Sequence changes in a nanobody modelled against a DUF960 protein

The target is a DUF960 domain-containing protein from Lachnospiraceae, and the sequence used may be a single domain of it. The site is a mostly helical surface, with contributions from nearby strands.

Target sequence: MKIQRYMTKGIQENLPIQLQFALWELQMNLRATEKDIDYLQVYRLSTIVKDSKTFQVIHHEAEKPKYSAVYCLEAEISVKDKIYIITDNYEDSLVETMLFASEY

Starting binder, a 123-residue nanobody (VHH): QVQLVESGGGLVQAGGSLRLSCAASGATFSTKAMTWFRQAPGKEREFVAAVGPLGITTTYLPSVKGRFTISRDNAKNTVYLQMSSLKPEDTAVYYCGGADMEYYLDVDGIDYWGQGTQVTVSS

All structures, and the effect of every change, are computed rather than measured. Numbering is sequential along each chain.

In the starting complex, CDR2 residues P53, L54, I56 and T57 gather around target E25. In CDR3, M101, Y104 and L105 lie along the helix from target E25 to T33, and E102 forms a salt bridge with target R5. Each design is made from the best so far, called the working design, and compared with it.

Design 1. Against the working design, G55Y likely ties on predicted binding. This CDR2 position only grazes target E25, as either glycine or tyrosine. The ring appears to fit without finding a partner, and a new contact between binder E102 and target M28 brings no evident benefit. G55 is retained.

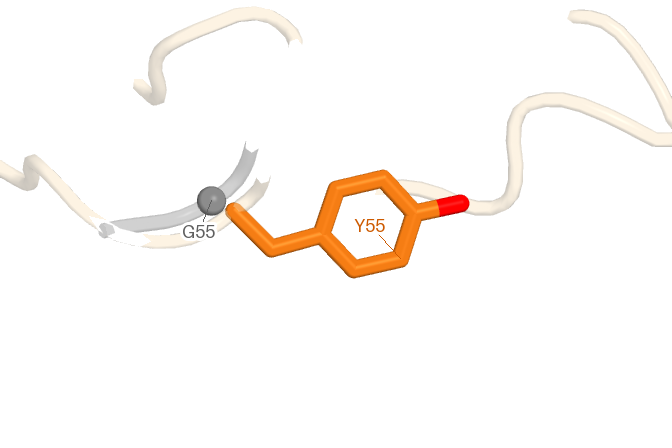
Close-up of G55Y, with the old side chain gray and the new one orange; target residues, blue in close-ups, are too distant to be drawn here. Each close-up shows one of several predicted models, with close polar atoms joined by dashes; a bond that most other predictions lack is treated as absent in the text.

Design 2. Following G52L, the complex is predicted to be far less stable. G52, in CDR2, makes only slight contact with target E25, and the leucine variant cannot be placed reliably on the target. There may be no room for a large side chain here, or the loop may need the backbone freedom of glycine. G52 stays.

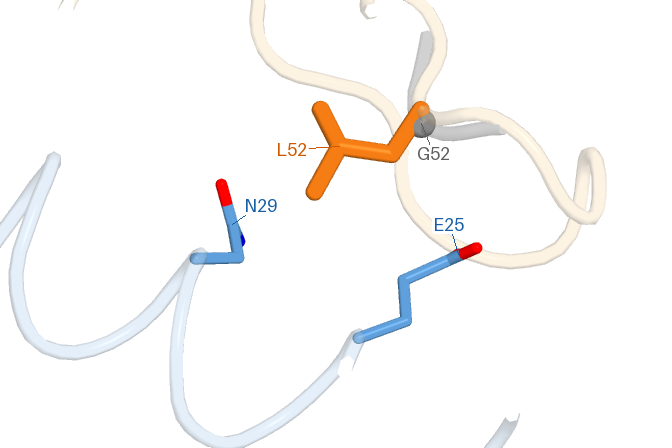
Binder change G52L, shown with target E25 and N29.

Design 3. As far as modelled binding goes, T57H is detrimental. In CDR2, T57 hydrogen-bonds to target E25 through both backbone and side chain, and rests against E25, L26 and N29. Histidine keeps the backbone bond, but its side chain bonds to target N29 instead and trades L26 for M28. The pose shifts: among other rearrangements, binder L54 leaves target F21, and binder I56 leaves target A22 and E25. The new contacts apparently do not make up for the old ones, and T57 is kept.

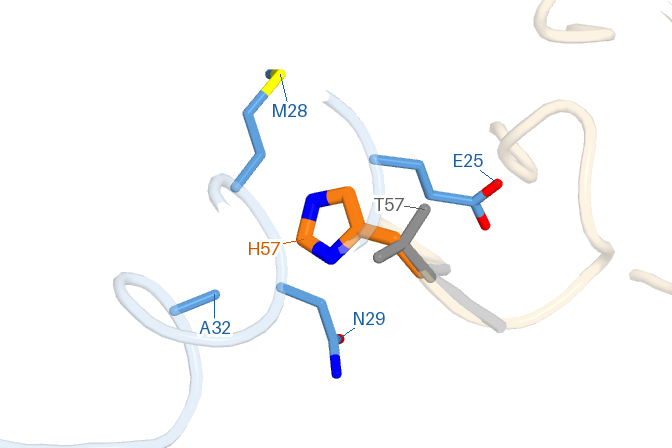
T57H with target E25, M28, N29 and A32, the old binder laid onto the new pose.

Design 4. Applied to this binder, L54K is predicted to be strongly detrimental to binding. L54 of CDR2 lies against target F21, A22 and E25, with a backbone hydrogen bond to E25. With lysine, no dependable complex emerges. Although a glutamate is nearby, a charged group probably suits the nonpolar surface of target F21 and A22 poorly. The change is dropped.

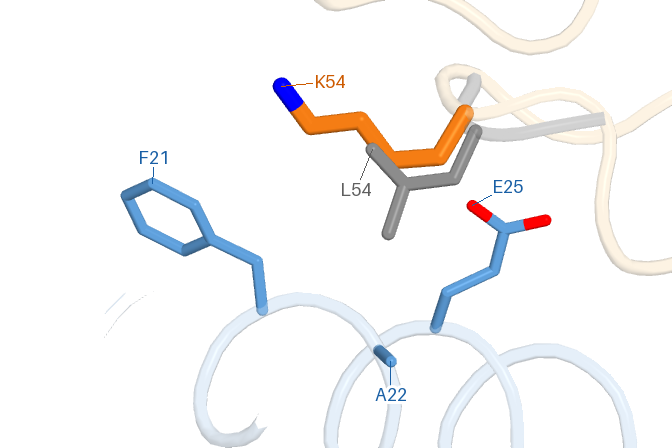
Binder change L54K beside target F21, A22 and E25.

Design 5. T59L: a much worse predicted binder. T59, in CDR2, only brushes target N29 and T33, yet the leucine variant has no well-defined position on the target. Such light contacts do not explain so large a loss, although a bulky nonpolar group may be ill suited to these polar neighbours. T59 remains.

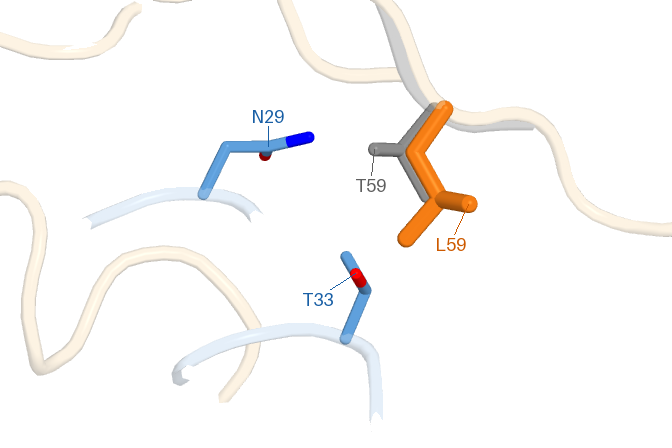
T59L with target N29 and T33, the variant laid onto the earlier design's pose.

Design 6. For the I56L variant, predicted affinity stays about level. I56 of CDR2 contacts target A22, E25, L26 and L73. Leucine keeps the nonpolar partners and makes a backbone hydrogen bond to E25 in place of packing against it. Elsewhere, binder T57 and Y104 lose their packing with target E25 and A32, respectively. This patch seems to accept either aliphatic shape, and the working design keeps I56.

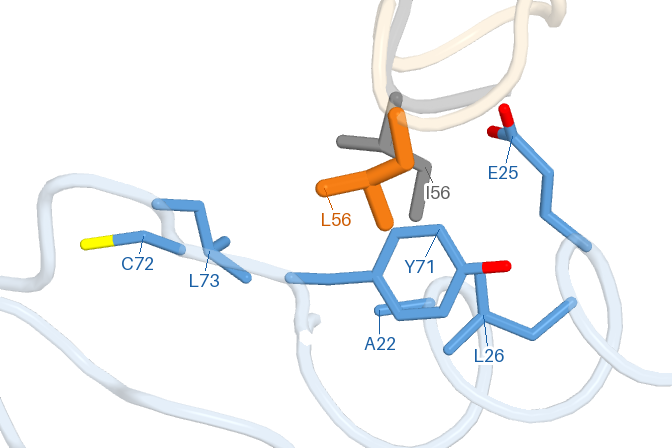
Binder change I56L among target A22, E25, L26, Y71, C72 and L73.

Design 7. Against the working design, T57Q likely loses by a wide margin on computed binding. The variant yields no trustworthy pose, so its contacts cannot be read. Glutamine can donate hydrogen bonds, but it is longer and more flexible than threonine and probably cannot reproduce the short link from the hydroxyl to target E25. T57 is again kept.

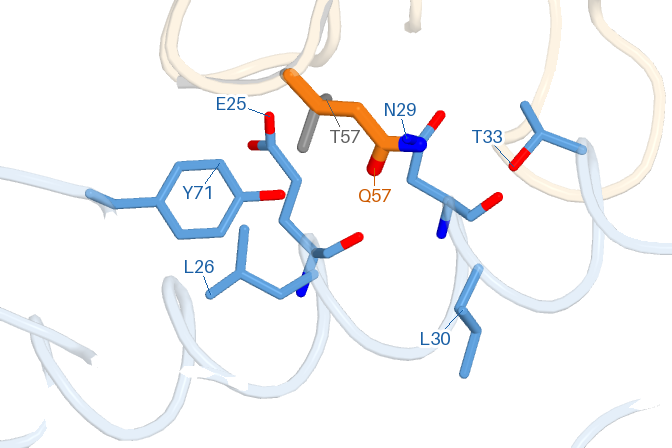
T57Q laid onto the earlier design's pose, with target residues including E25, L26 and N29.

Design 8. Following I56D, the modelled complex is far less stable. Isoleucine covers the nonpolar target residues A22, L26 and L73, whereas the placement of the aspartate variant is uncertain. Burying a carboxylate there, next to the like charge of target E25, is plausibly costly, a penalty that leucine does not incur. The starting sequence remains the working design.

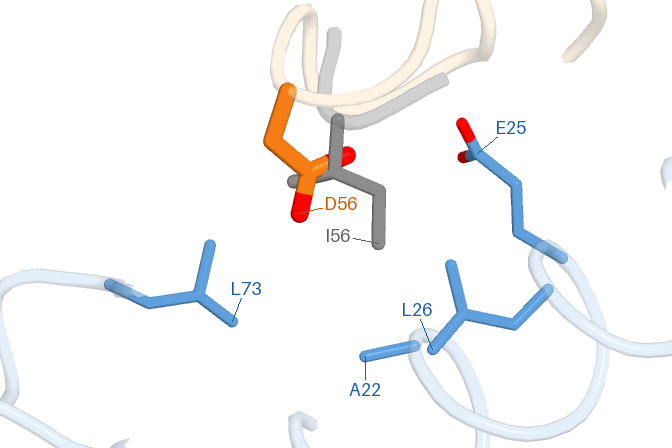
I56D laid onto the earlier design's pose, with target A22, E25, L26 and L73.

Design 9. As far as predicted binding goes, Y104S is beneficial. Y104, in CDR3, hydrogen-bonds to target N29 and leans on A32, while serine has no persistent target contact. Binder T59 now bonds to target N29 and contacts T33, and binder Y103 reaches target M28. Meanwhile, binder I56 loses target L26, and binder M101 loses target M28 and N29. The gain therefore seems indirect, as though removing the ring lets neighbouring residues settle against the helix. Y104S is carried forward.

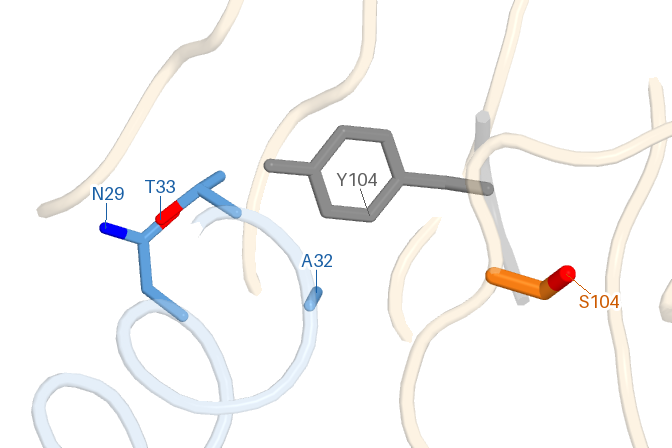
Binder change Y104S, shown with target N29, A32 and T33.

Design 10. Applied to this binder, T57V is predicted to be highly detrimental to binding. Valine has nearly the shape of threonine but lacks the hydroxyl that bonds to target E25, and the variant finds no reliable pose. Together with histidine and glutamine, this points to a precisely placed hydroxyl as the important feature. The change is discarded.

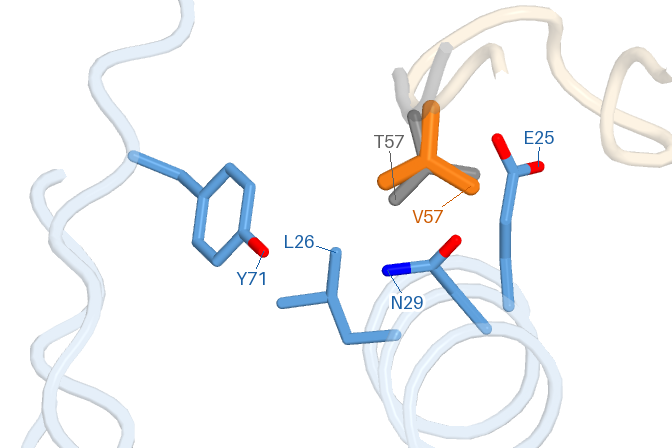
Binder change T57V beside target E25, L26, N29 and Y71.

Design 11. G52R/Y103T/L105I: a far worse predicted binder. Beforehand, binder G52 skims target E25, while in CDR3, Y103 lies on target M28, N29 and A32, and L105 on target A32. The variant gives no credible complex. Arginine at position 52 is a reasonable suspect, given G52L, but the three effects cannot be separated. None of these changes is kept.

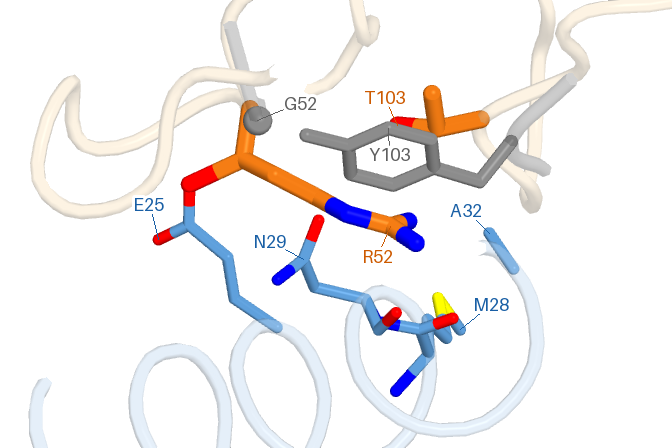
Binder changes Y103T and G52R, with target E25, M28, N29 and A32.

Design 12. For the K32Y/G55S/T59H variant, computed affinity rises. Binder position 32, in CDR1, has no lasting target contact before or after, and position 55 still only grazes target E25. H59 preserves the hydrogen bond to target N29, which leucine could not offer, but gives up T33. Elsewhere, binder T31 meets target F21, and binder M101 gains contact with target W24 and a backbone hydrogen bond to target R5. The salt bridge from binder E102 to R5 disappears, as does the packing of binder T57 against E25. No single change can be credited, and all three are carried forward.

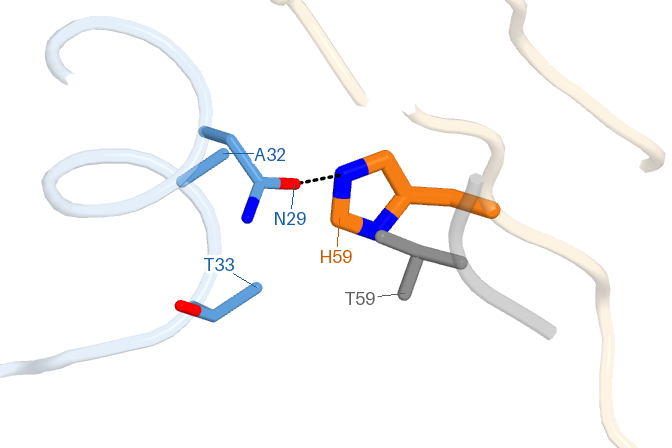
Binder change T59H, shown with target N29, A32 and T33.

Design 13. Against the working design, S55P likely ties on modelled binding. Proline, like serine, makes only marginal contact with target E25. The loop appears to tolerate the backbone constraint, and as with G55Y, the side chain seems to matter little. S55 stays.

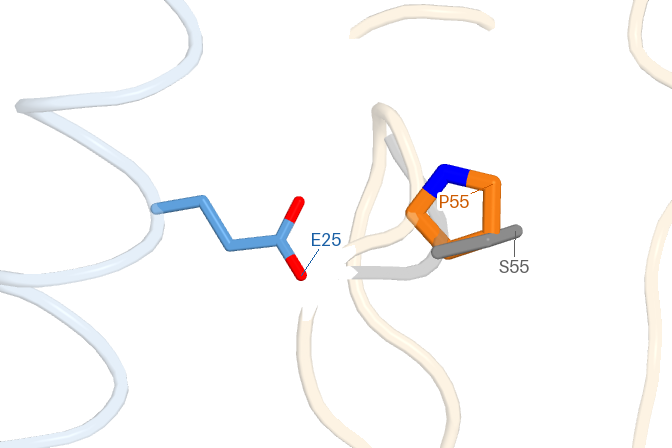
Binder change S55P beside target E25.

Design 14. Following Y103L, the complex is predicted to be more stable. Tyrosine at this CDR3 position contacts target M28, N29 and A32, and leucine keeps only the nonpolar M28 and A32. A compact aliphatic side chain may fit that surface better and leave more room around the polar N29, although no new contact accounts for the gain. Y103L joins the working design.

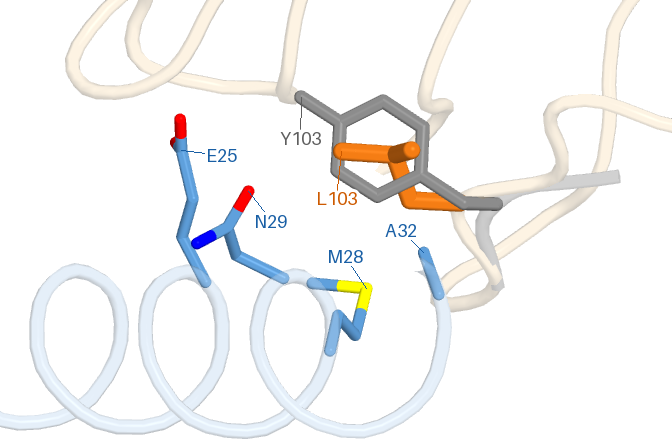
Binder change Y103L, with target E25, M28, N29 and A32.

Design 15. As far as expected binding goes, G52A/L54V/L105R is severely detrimental. In the working design, L54 covers target F21 and A22 and makes a backbone bond to E25. G52 lightly touches target E25, and L105 does the same with target A32 and T33. The variant cannot be positioned with confidence. Losing the glycine or shortening L54 could each be responsible, and a role for the arginine cannot be excluded. All three are dropped.

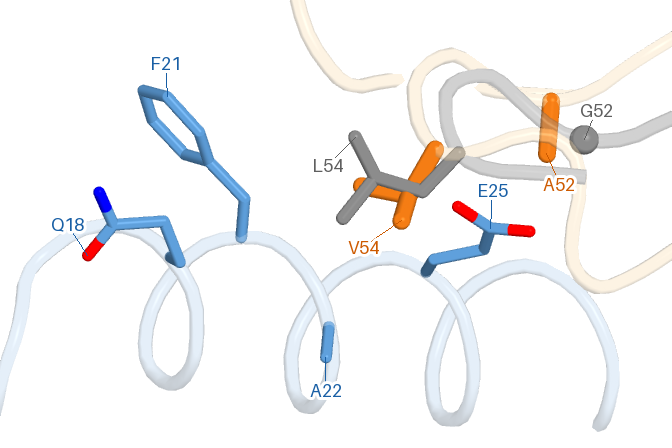
Binder changes L54V and G52A, with target Q18, F21, A22 and E25.

Design 16. Applied to this binder, L54H is predicted to be detrimental to binding. Histidine retains the contact with target F21 and the backbone hydrogen bond to E25, but no longer covers A22. Binder I56 also loses target Y71, and binder L103 loses target M28. A flat, polar ring probably matches this nonpolar spot less well than leucine, in keeping with L54K. L54 is retained.

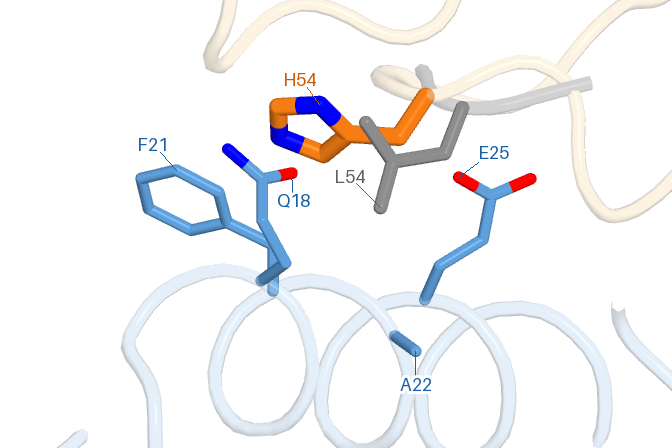
Binder change L54H beside target Q18, F21, A22 and E25.

The best design overall is design 14, which carries K32Y/G55S/T59H/Y103L/Y104S. It is predicted to bind far better than the starting nanobody, and its interface is modelled with confidence.

Final sequence: QVQLVESGGGLVQAGGSLRLSCAASGATFSTYAMTWFRQAPGKEREFVAAVGPLSITTHYLPSVKGRFTISRDNAKNTVYLQMSSLKPEDTAVYYCGGADMELSLDVDGIDYWGQGTQVTVSS

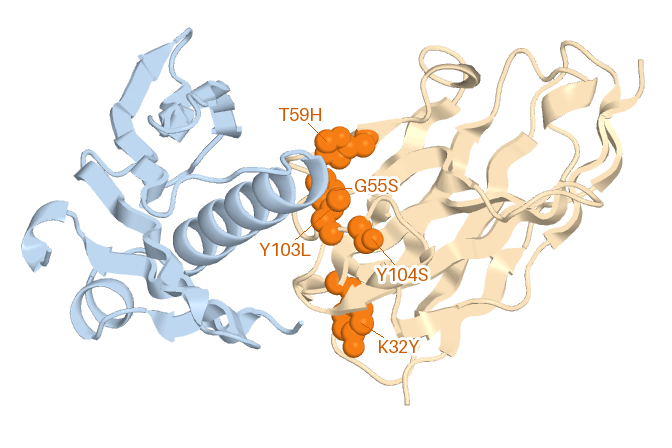
The whole final complex, with the target pale blue, the binder pale orange and the side chains that differ from the start as orange spheres.

The predictions favor a binder that surrounds target E25 with hydrogen bonds and covers the adjacent nonpolar surface. In CDR2, L54, I56 and T57 make backbone bonds to E25, and T57 adds its hydroxyl. Position 54 does best with leucine, against target F21 and A22. Position 56 suits isoleucine or leucine, against target A22 and L73, and position 59 suits threonine or histidine, which can bond to target N29. In CDR3, M101, which is never varied, spans target F21, W24 and M28 and makes a backbone bond to R5. Leucine is preferred to tyrosine at binder position 103, over target M28 and A32, and the small serine is preferred to tyrosine at 104. Binder position 55 is permissive.

The predictions argue against replacing binder T57, even with a residue of similar shape or polarity, and for keeping G52, although only leucine is tested alone there. They also disfavor lysine or histidine at 54, a negative charge at 56 and leucine at 59.